# Substitutions in a minibinder against the Pseudomonas aeruginosa ribonuclease P protein

Target, the ribonuclease P protein component: MVSRDFDRDKRLLTARQFSAVFDSPTGKVPGKHVLLLARENGLDHPRLGLVIGKKNVKLAVQRNRLKRLIRESFRHNQETLAGWDIVVIARKGLGELENPELHQQFGKLWKRLLRNRPRTESPADAPGVADGTHA

Starting minibinder, 92 residues: HEEDEEEEAYQRMIEILLIRAEARKYFRRKFGADNPRARAFRRELRENPNIKTFRDVRRIARRLGLEEDLERFKAHYESQGFGIRESDEEEQ

This is the structural model for those sequences.
């Protein structure tokens, strides 16, 4: 059975990988009941991590629905997201949004992240939310 | 069921990493790079392998005289819609 392996290259899996994004994000995109933190990875593909905790989304069925929906949205956008390690962090209320609204929101979140992408000579001052911290 | 419990434990591990990183940024912004107590706290948050829960973070902050500042961080973090689990015993 090889089902465990082909998605692993597209997933953040280890504490070190998550910490790299959390400690030094180069993209930070807030949304309704959700936050994206992202960092360039130097690869030819993106990677996705999810933080959908029980404190923020109580029902397991809703956590599983969110994971499936977010992964599907990511998969549809992976060519344009290449070069980014992205962590999607659920806040309270995300599990109560219906699927159409979630699809629309994640589509917008990916676009907002890409506007802040510095992987080309494009100005880093594209009208994204630059992280305002000095670190 | 067991997949859910394993996933929850994994999620708890990732959540404390996020909290540690956000707290480091908060304390650096609030106290600057050179405040000795805040710098020691940020080093603990970066390097201490024994931090497993927010209770551990609180214990360290108390030792360094920063507990009230940690409570302000917690309030800020929660105002953004995130929950904080104090310890593994607080399954909610």
């Amino acid at each position: 059975m090889v089902s465990r392996d082909f998605d692993r290259d597209k997933r953040l899996l280890t504490a070190r990988q998550f910490s790299a994004v959390f400690d030094s994000p180069t993209g930070k995109v807030p949304g309704k009941h959700v936050l994206l933190l992202a960092r360039e990875n130097g690869l030819d593909h993106p990677r996705l991590g999810l933080v959908i905790g029980k404190k923020n989304v109580k029902l397991a069925v809703q956590r599983n629905r969110l994971k499936r929906l977010i992964r599907e949205s990511f998969r549809h956008n992976q060519e344009t997201l290449a070069g980014w390690d992205i962590v999607v962090i659920a806040r309270k209320g995300l599990g109560e949004l219906e699927n159409p609204e979630l699809h629309q929101q994640f589509g917008k979140l990916w676009k907002r992240l890409l506007r802040n992408r510095p992987r080309t000579e494009s100005p880093a001052d594209a009208p994204g939310v630059a992280d305002g911290t000095h670190a | 069921h067991e997949e859910d419990e394993e996933e929850e434990a994994y999620q708890r591990m990732i959540e404390i990493l996020l909290i540690r990183a956000e707290a480091r940024k908060y304390f650096r912004r609030k106290f600057g790079a050179d405040n000795p107590r805040a710098r020691a706290f940020r080093r603990e948050l970066r390097e201490n392998p024994n931090i497993k829960t927010f209770r551990d973070v609180r214990r360290i902050a108390r030792r360094l005289g920063l507990e009230e500042d940690l409570e302000r961080f917690k309030a800020h973090y929660e105002s953004q819609g995130f929950g904080i689990r104090e310890s593994d015993e607080e399954e909610q």

The structures here were modeled, and every effect on binding is a prediction drawn from them, not a measurement.

The target site had a hydrophobic center, including Phe18, Phe22, Val51 and Ile89, bordered by Asp23 and the basic Lys54, Lys55, Arg63 and Lys67. The binder laid its first helix across this surface, while its residues 80 to 85 reached target Asn56, Arg91 and Lys92. Each design was compared with the parent sequence, meaning the best design up to that point.

## Glutamate 8 to tyrosine

Engineered into the parent sequence, glutamate 8 to tyrosine preserved predicted binding. In the first helix, Glu8 had rested against target Lys54 and formed a salt bridge with Arg63. Tyrosine only grazed Lys54, suggesting that the bridge was dispensable. The substitution was not kept.

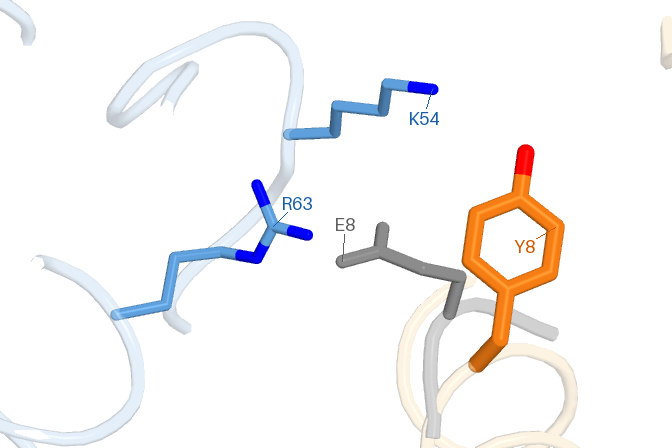
Glutamate 8 (gray) to tyrosine (orange), with target Lys54 and Arg63 (blue). Throughout, dashed lines are the polar contacts of just the one model drawn; some don't hold up in repeat predictions, and the text doesn't count them.

## Glutamine 11 to leucine

The binder was modified by glutamine 11 to leucine, and its predicted affinity fell. Gln11 had hydrogen-bonded to the backbone of target Leu50 and Ile52. Leucine kept the contact with target Val51, but its side chain cannot form hydrogen bonds, which probably explains the loss. Glutamine stayed.

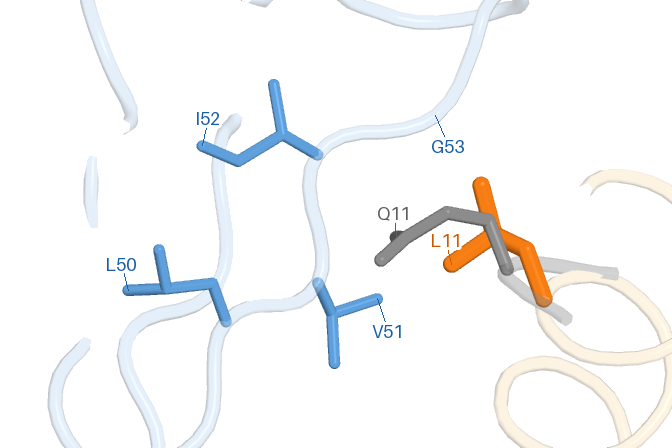
Glutamine 11 to leucine, with target Leu50, Val51 and Ile52.

## Leucine 18 to phenylalanine

Relative to the parent sequence, leucine 18 to phenylalanine made a better predicted binder. The ring retained leucine's contacts with target Phe22 and Ile89 and also reached Leu37, apparently filling this hydrophobic patch more completely. The substitution was carried forward.

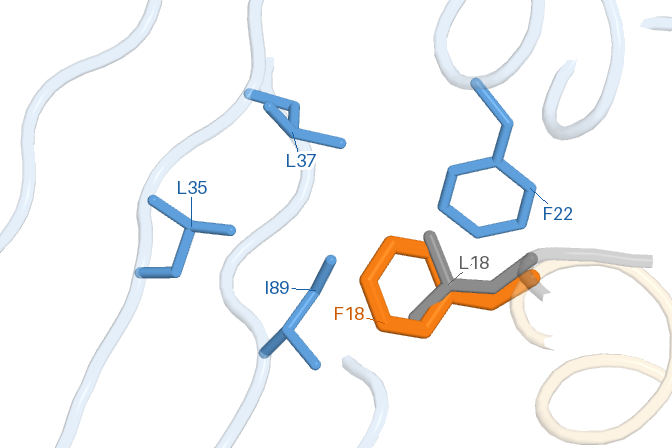
Leucine 18 to phenylalanine, with target Phe22, Leu35, Leu37 and Ile89.

## Arginine 20 to alanine, glutamate 91 to aspartate

Carrying arginine 20 to alanine and glutamate 91 to aspartate, the binder was essentially unchanged in predicted binding. Position 20 had no lasting target contact either way. In the binder's tail, Glu91 had brushed target Lys55, whereas Asp91 lay against Lys54 and hydrogen-bonded to it through its own backbone. Neither substitution was kept.

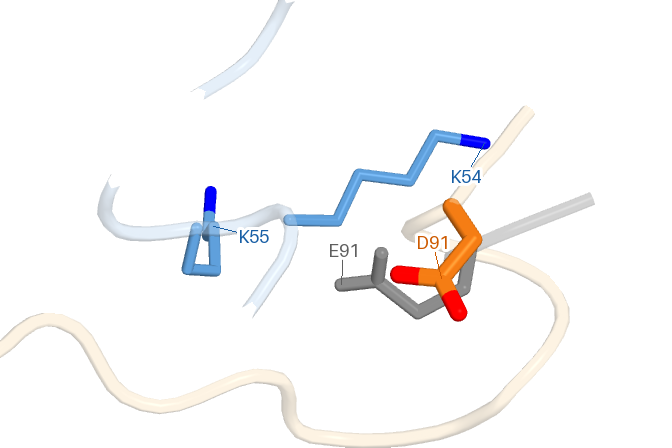
Glutamate 91 to aspartate, with target Lys54 and Lys55.

## Glycine 83 to glutamine

The binder bearing glycine 83 to glutamine was predicted to engage the target less tightly than the parent sequence. This loop residue kept its backbone hydrogen bond to target Asn56 and added contact with Lys92, so the contacts did not explain the decline. Glycine stayed.

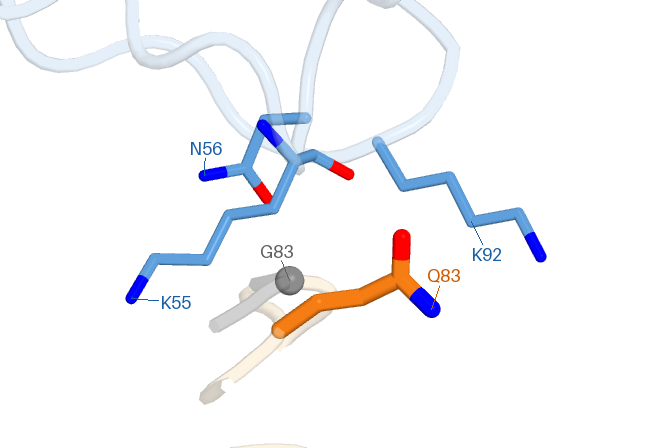
Glycine 83 to glutamine, with target Lys55, Asn56 and Lys92.

## Tyrosine 10 to glutamate, with substitutions at 57, 84 and 90

Introduced together, tyrosine 10 to glutamate, valine 57 to isoleucine, isoleucine 84 to phenylalanine and glutamate 90 to aspartate preserved predicted binding. Position 10 lost its hydrogen bond to the backbone of target Leu13, while Asp90 gained a salt bridge with target Lys55, perhaps in compensation. Position 57 remained off the interface and 84 at its margin. None was kept.

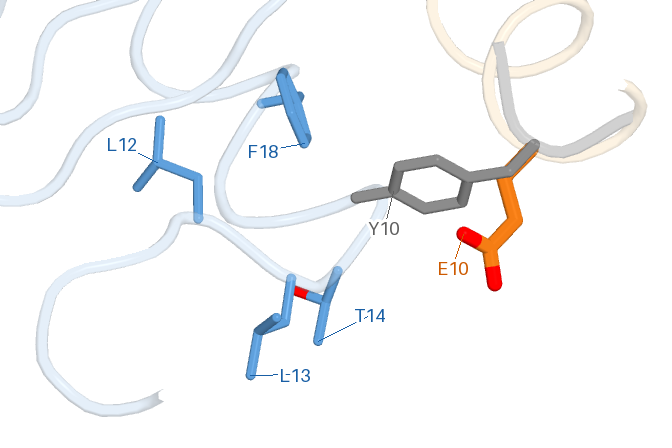
Tyrosine 10 to glutamate, with target Leu12, Leu13, Thr14 and Phe18.

## Phenylalanine 18 to leucine, with substitutions at 50, 87 and 90

The binder received phenylalanine 18 to leucine, asparagine 50 to aspartate, serine 87 to threonine and glutamate 90 to aspartate, and its predicted affinity fell sharply. Leu18 no longer reached target Leu37, and binder residues 80 to 82 lost interactions with target Ile89, Arg91 and Lys92. Positions 50 and 87 made no stable contact, and the backbone of Asp90 bonded to target Lys55. Losing the ring was the likeliest cause, though this design did not isolate it. The parent sequence stood.

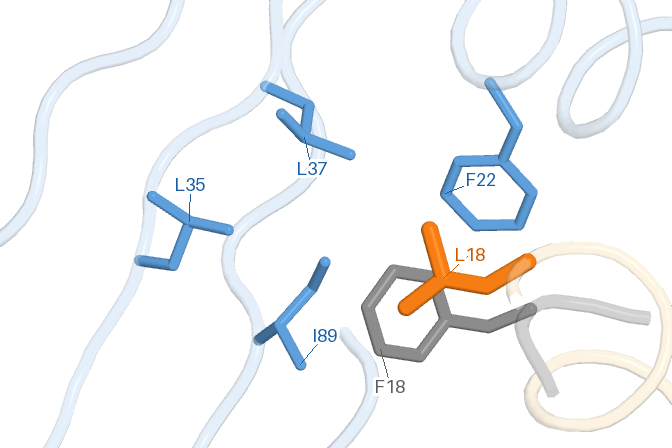
Phenylalanine 18 to leucine, with target Phe22, Leu37 and Ile89.

## Isoleucine 14 to alanine, glutamine 80 to aspartate

Relative to the parent sequence, isoleucine 14 to alanine with glutamine 80 to aspartate made an equivalent predicted binder. The smaller alanine lost target Phe22 but still touched target Phe18. Position 80 bonded to target Arg91 through its backbone, which aspartate could also supply. Neither was retained.

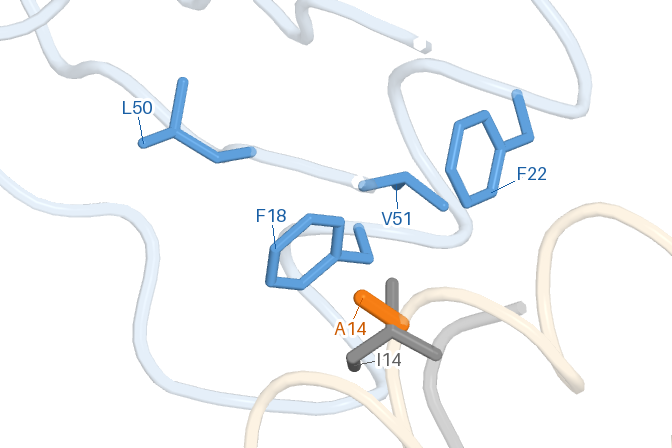
Isoleucine 14 to alanine, with target Phe18, Phe22 and Val51.

## Alanine 21 to serine, asparagine 50 to aspartate

Carrying alanine 21 to serine and asparagine 50 to aspartate, the binder was slightly improved in predicted binding. Serine kept alanine's contact with target Phe22 and added hydrogen bonds to that residue's backbone and to Asp23. A small hydroxyl side chain plausibly suited this polar rim, although an effect of binder Asp50, off the interface, could not be excluded. Both were carried forward.

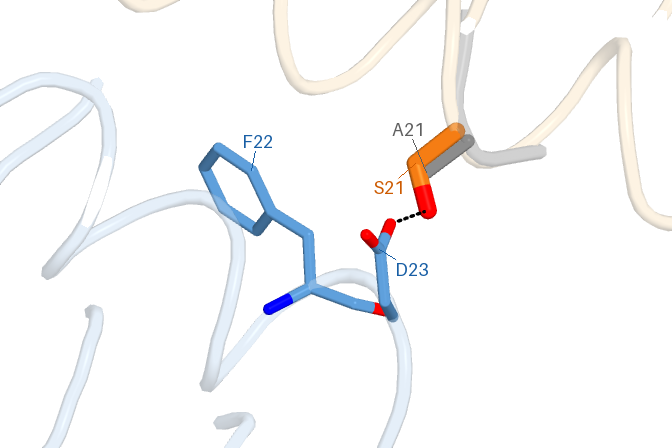
Alanine 21 to serine, with target Phe22 and Asp23.

## Tyrosine 10 to phenylalanine

The binder bearing tyrosine 10 to phenylalanine was predicted to hold the target about as tightly as the parent sequence. Removing the hydroxyl cost the hydrogen bond to the backbone of target Leu13, but the ring lay against target Leu13 and Phe18. Tyrosine stayed.

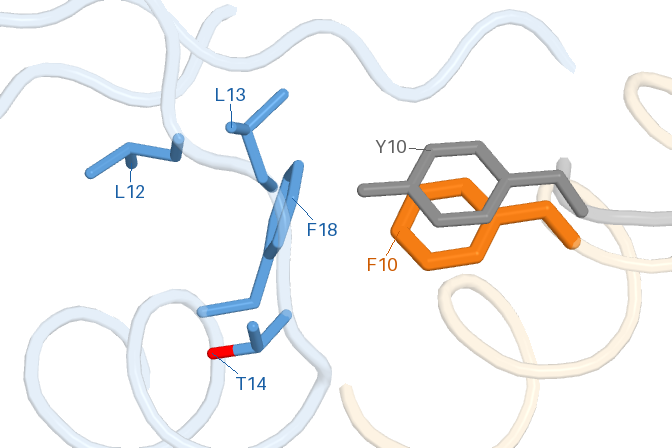
Tyrosine 10 to phenylalanine, with target Leu13 and Phe18.

## Tyrosine 10 to asparagine, glycine 81 to glutamate

Built into the parent sequence, tyrosine 10 to asparagine and glycine 81 to glutamate maintained predicted binding. Asn10 lost tyrosine's hold on target Leu13. In the loop, Glu81 kept the backbone pairing with target Lys92, hydrogen-bonded to His33 and touched Arg91. Loss and gain may have cancelled, and neither substitution was kept.

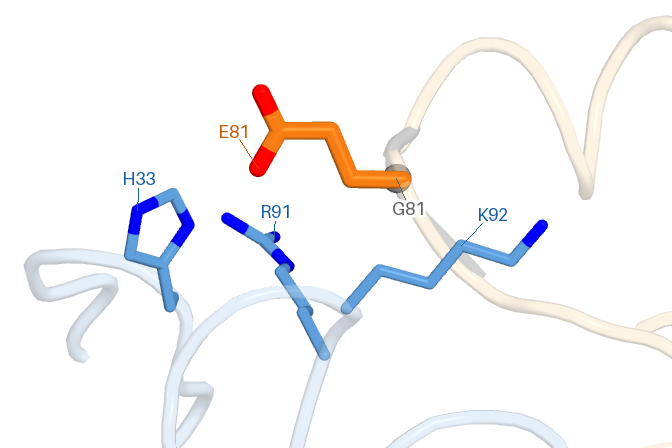
Glycine 81 to glutamate, with target His33, Arg91 and Lys92.

## Phenylalanine 18 to valine, with substitutions at 7, 81 and 84

The binder was altered by glutamate 7 to glutamine, phenylalanine 18 to valine, glycine 81 to histidine and isoleucine 84 to glutamate, and its predicted affinity dropped steeply. It could not be placed reliably on the target, so its new contacts were unknown. Valine may have been too short for the hydrophobic patch, and glutamine lacked the charge for Glu7's salt bridge with target Lys67, but no single substitution could be blamed. All were discarded.

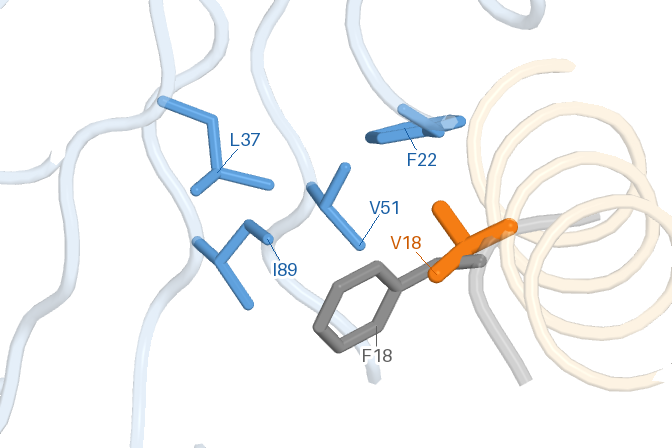
Phenylalanine 18 to valine, with target Phe22, Leu37, Val51 and Ile89.

## Glutamine 11 to glutamate, serine 21 to alanine

Compared with the parent sequence, glutamine 11 to glutamate plus serine 21 to alanine made a slightly poorer predicted binder. Glu11 traded hydrogen bonds to the backbone of target Leu50 and Ile52 for a salt bridge with Lys67, while Ala21 lost those to target Phe22 and Asp23. New charge pairing apparently fell short of replacing them, and neither was kept.

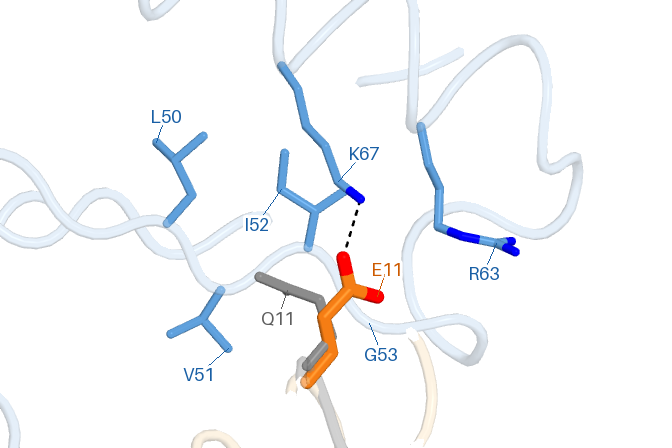
Glutamine 11 to glutamate, with target Leu50, Ile52, Arg63 and Lys67.

## Isoleucine 84 to aspartate

Carrying isoleucine 84 to aspartate, the binder was slightly impaired in predicted binding. Aspartate settled against target Lys55, which isoleucine had only skimmed, but formed no salt bridge. Binder Phe82 and Arg85 lost contact with target Ala90 and Lys55, respectively, suggesting a disturbed loop. Isoleucine stayed.

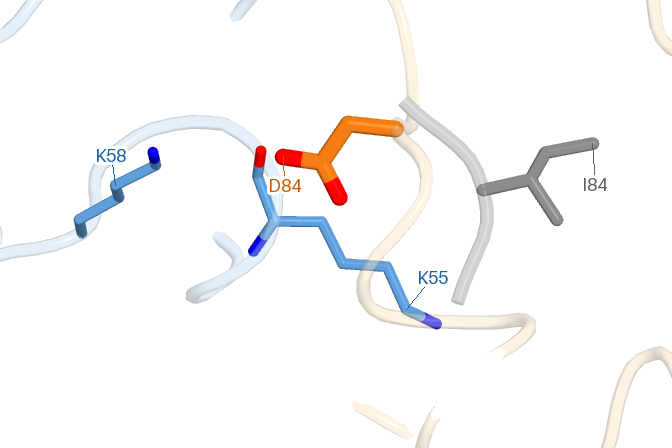
Isoleucine 84 to aspartate, with target Lys55 and Lys58 and the old binder laid onto the new pose.

## Isoleucine 14 to methionine

The binder bearing isoleucine 14 to methionine was expected to engage the target about as tightly as the parent sequence. The flexible side chain stayed on target Phe18 and exchanged Phe22 for Ala15, seemingly an even hydrophobic trade. It was not retained.

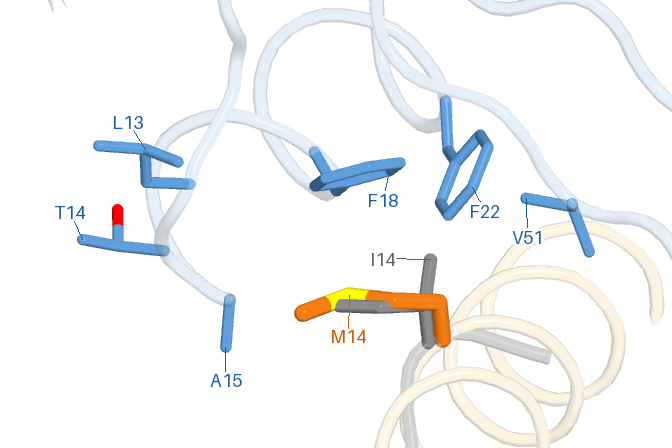
Isoleucine 14 to methionine, with target Ala15, Phe18 and Phe22.

## Glycine 83 to leucine, arginine 85 to lysine

Engineered into the parent sequence, glycine 83 to leucine and arginine 85 to lysine preserved predicted binding. Leu83 kept its backbone bond to target Asn56 and added contacts with Lys55 and Lys92. Lys85 still touched target Lys55 but sat near the like-charged Lys54, possibly offsetting any benefit. Neither was kept.

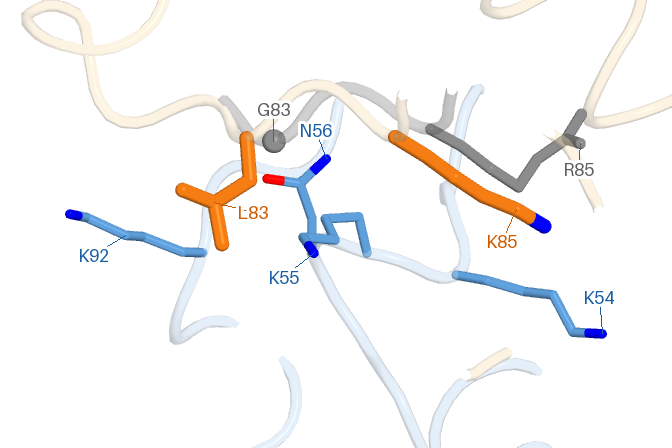
Glycine 83 to leucine and arginine 85 to lysine, with target Lys54, Lys55, Asn56 and Lys92.

## Isoleucine 14 to leucine, with substitutions at 8, 60 and 91

The binder was modified by glutamate 8 to leucine, isoleucine 14 to leucine, isoleucine 60 to threonine and glutamate 91 to aspartate, and its predicted affinity rose slightly. Leu14 kept target Phe18 and shifted from Phe22 to Val51. Leu8 gave up the salt bridge with target Arg63, Asp91 had only faint contact with target Lys54, and position 60 stayed off the interface. Leucine's shape may have fitted better at 14, but no design separated these effects. All four were carried forward.

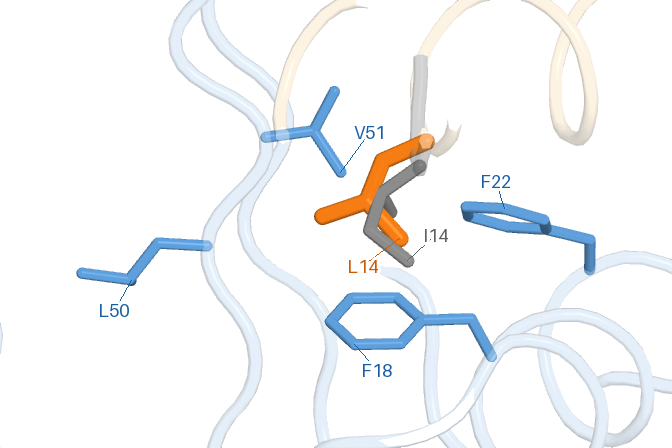
Isoleucine 14 to leucine, with target Phe18, Phe22 and Val51.

## Glycine 83 to glutamine in the updated parent sequence

Relative to this parent sequence, glycine 83 to glutamine made an equivalent predicted binder. Gln83 retained the backbone bond to target Asn56 and leaned on Lys55 and Lys92. Its earlier penalty may therefore have depended on the surrounding sequence. It was not kept.

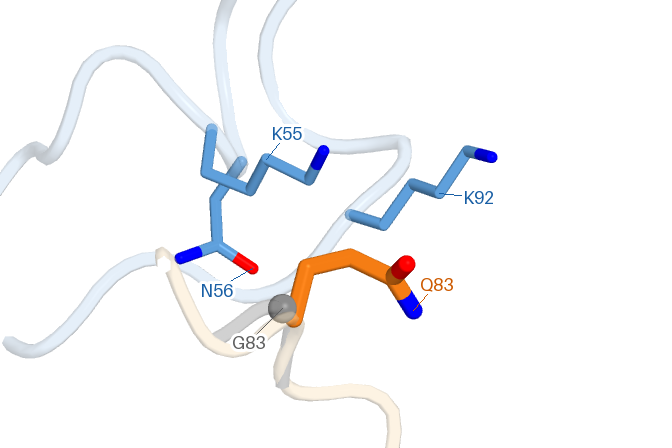
Glycine 83 to glutamine, with target Lys55, Asn56 and Lys92.

## What the target wants from a binder

The best design overall: HEEDEEELAYQRMLEILFIRSEARKYFRRKFGADNPRARAFRRELRENPDIKTFRDVRRTARRLGLEEDLERFKAHYESQGFGIRESDEEDQ

It carried Leu8, Leu14, Phe18, Ser21, Asp50, Thr60 and Asp91, had a confidently modeled interface, and was predicted to bind far better than the starting sequence.

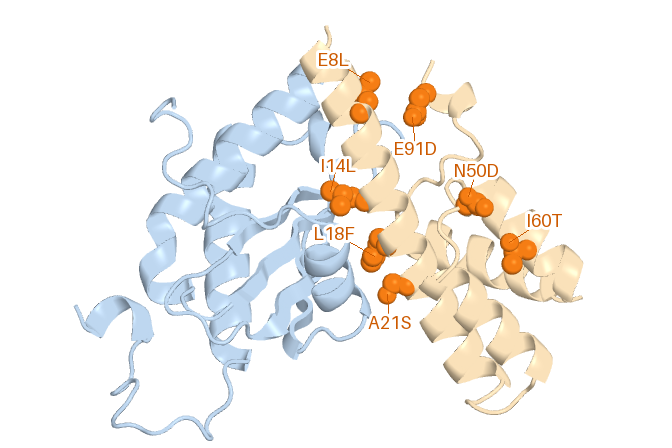
The final complex, with the target pale blue, the binder pale orange and side chains that differ from the start as orange spheres.

The predictions favor an interface carried by the binder's first helix. They call for phenylalanine at 18 against target Phe22, Leu37 and Ile89, and glutamine at 11 to bond with the backbone of target Leu50 and Ile52. Less certainly, they favor serine at 21 beside target Asp23 and leucine at 14, where other nonpolar residues were also tolerated. Binder Glu7 and Arg24 supplied salt bridges to target Lys67 and Asp23, though neither was tested alone, while positions 8 and 10 accepted varied side chains.

In the binder's second contact region, the favored designs kept backbone hydrogen bonds from positions 80, 81 and 83, with Phe82 against target Leu35 and Ile89. The predictions argue against a smaller side chain at 18, loss of the amide at 11 and aspartate at 84, and they gave no reward for enlarging Gly83.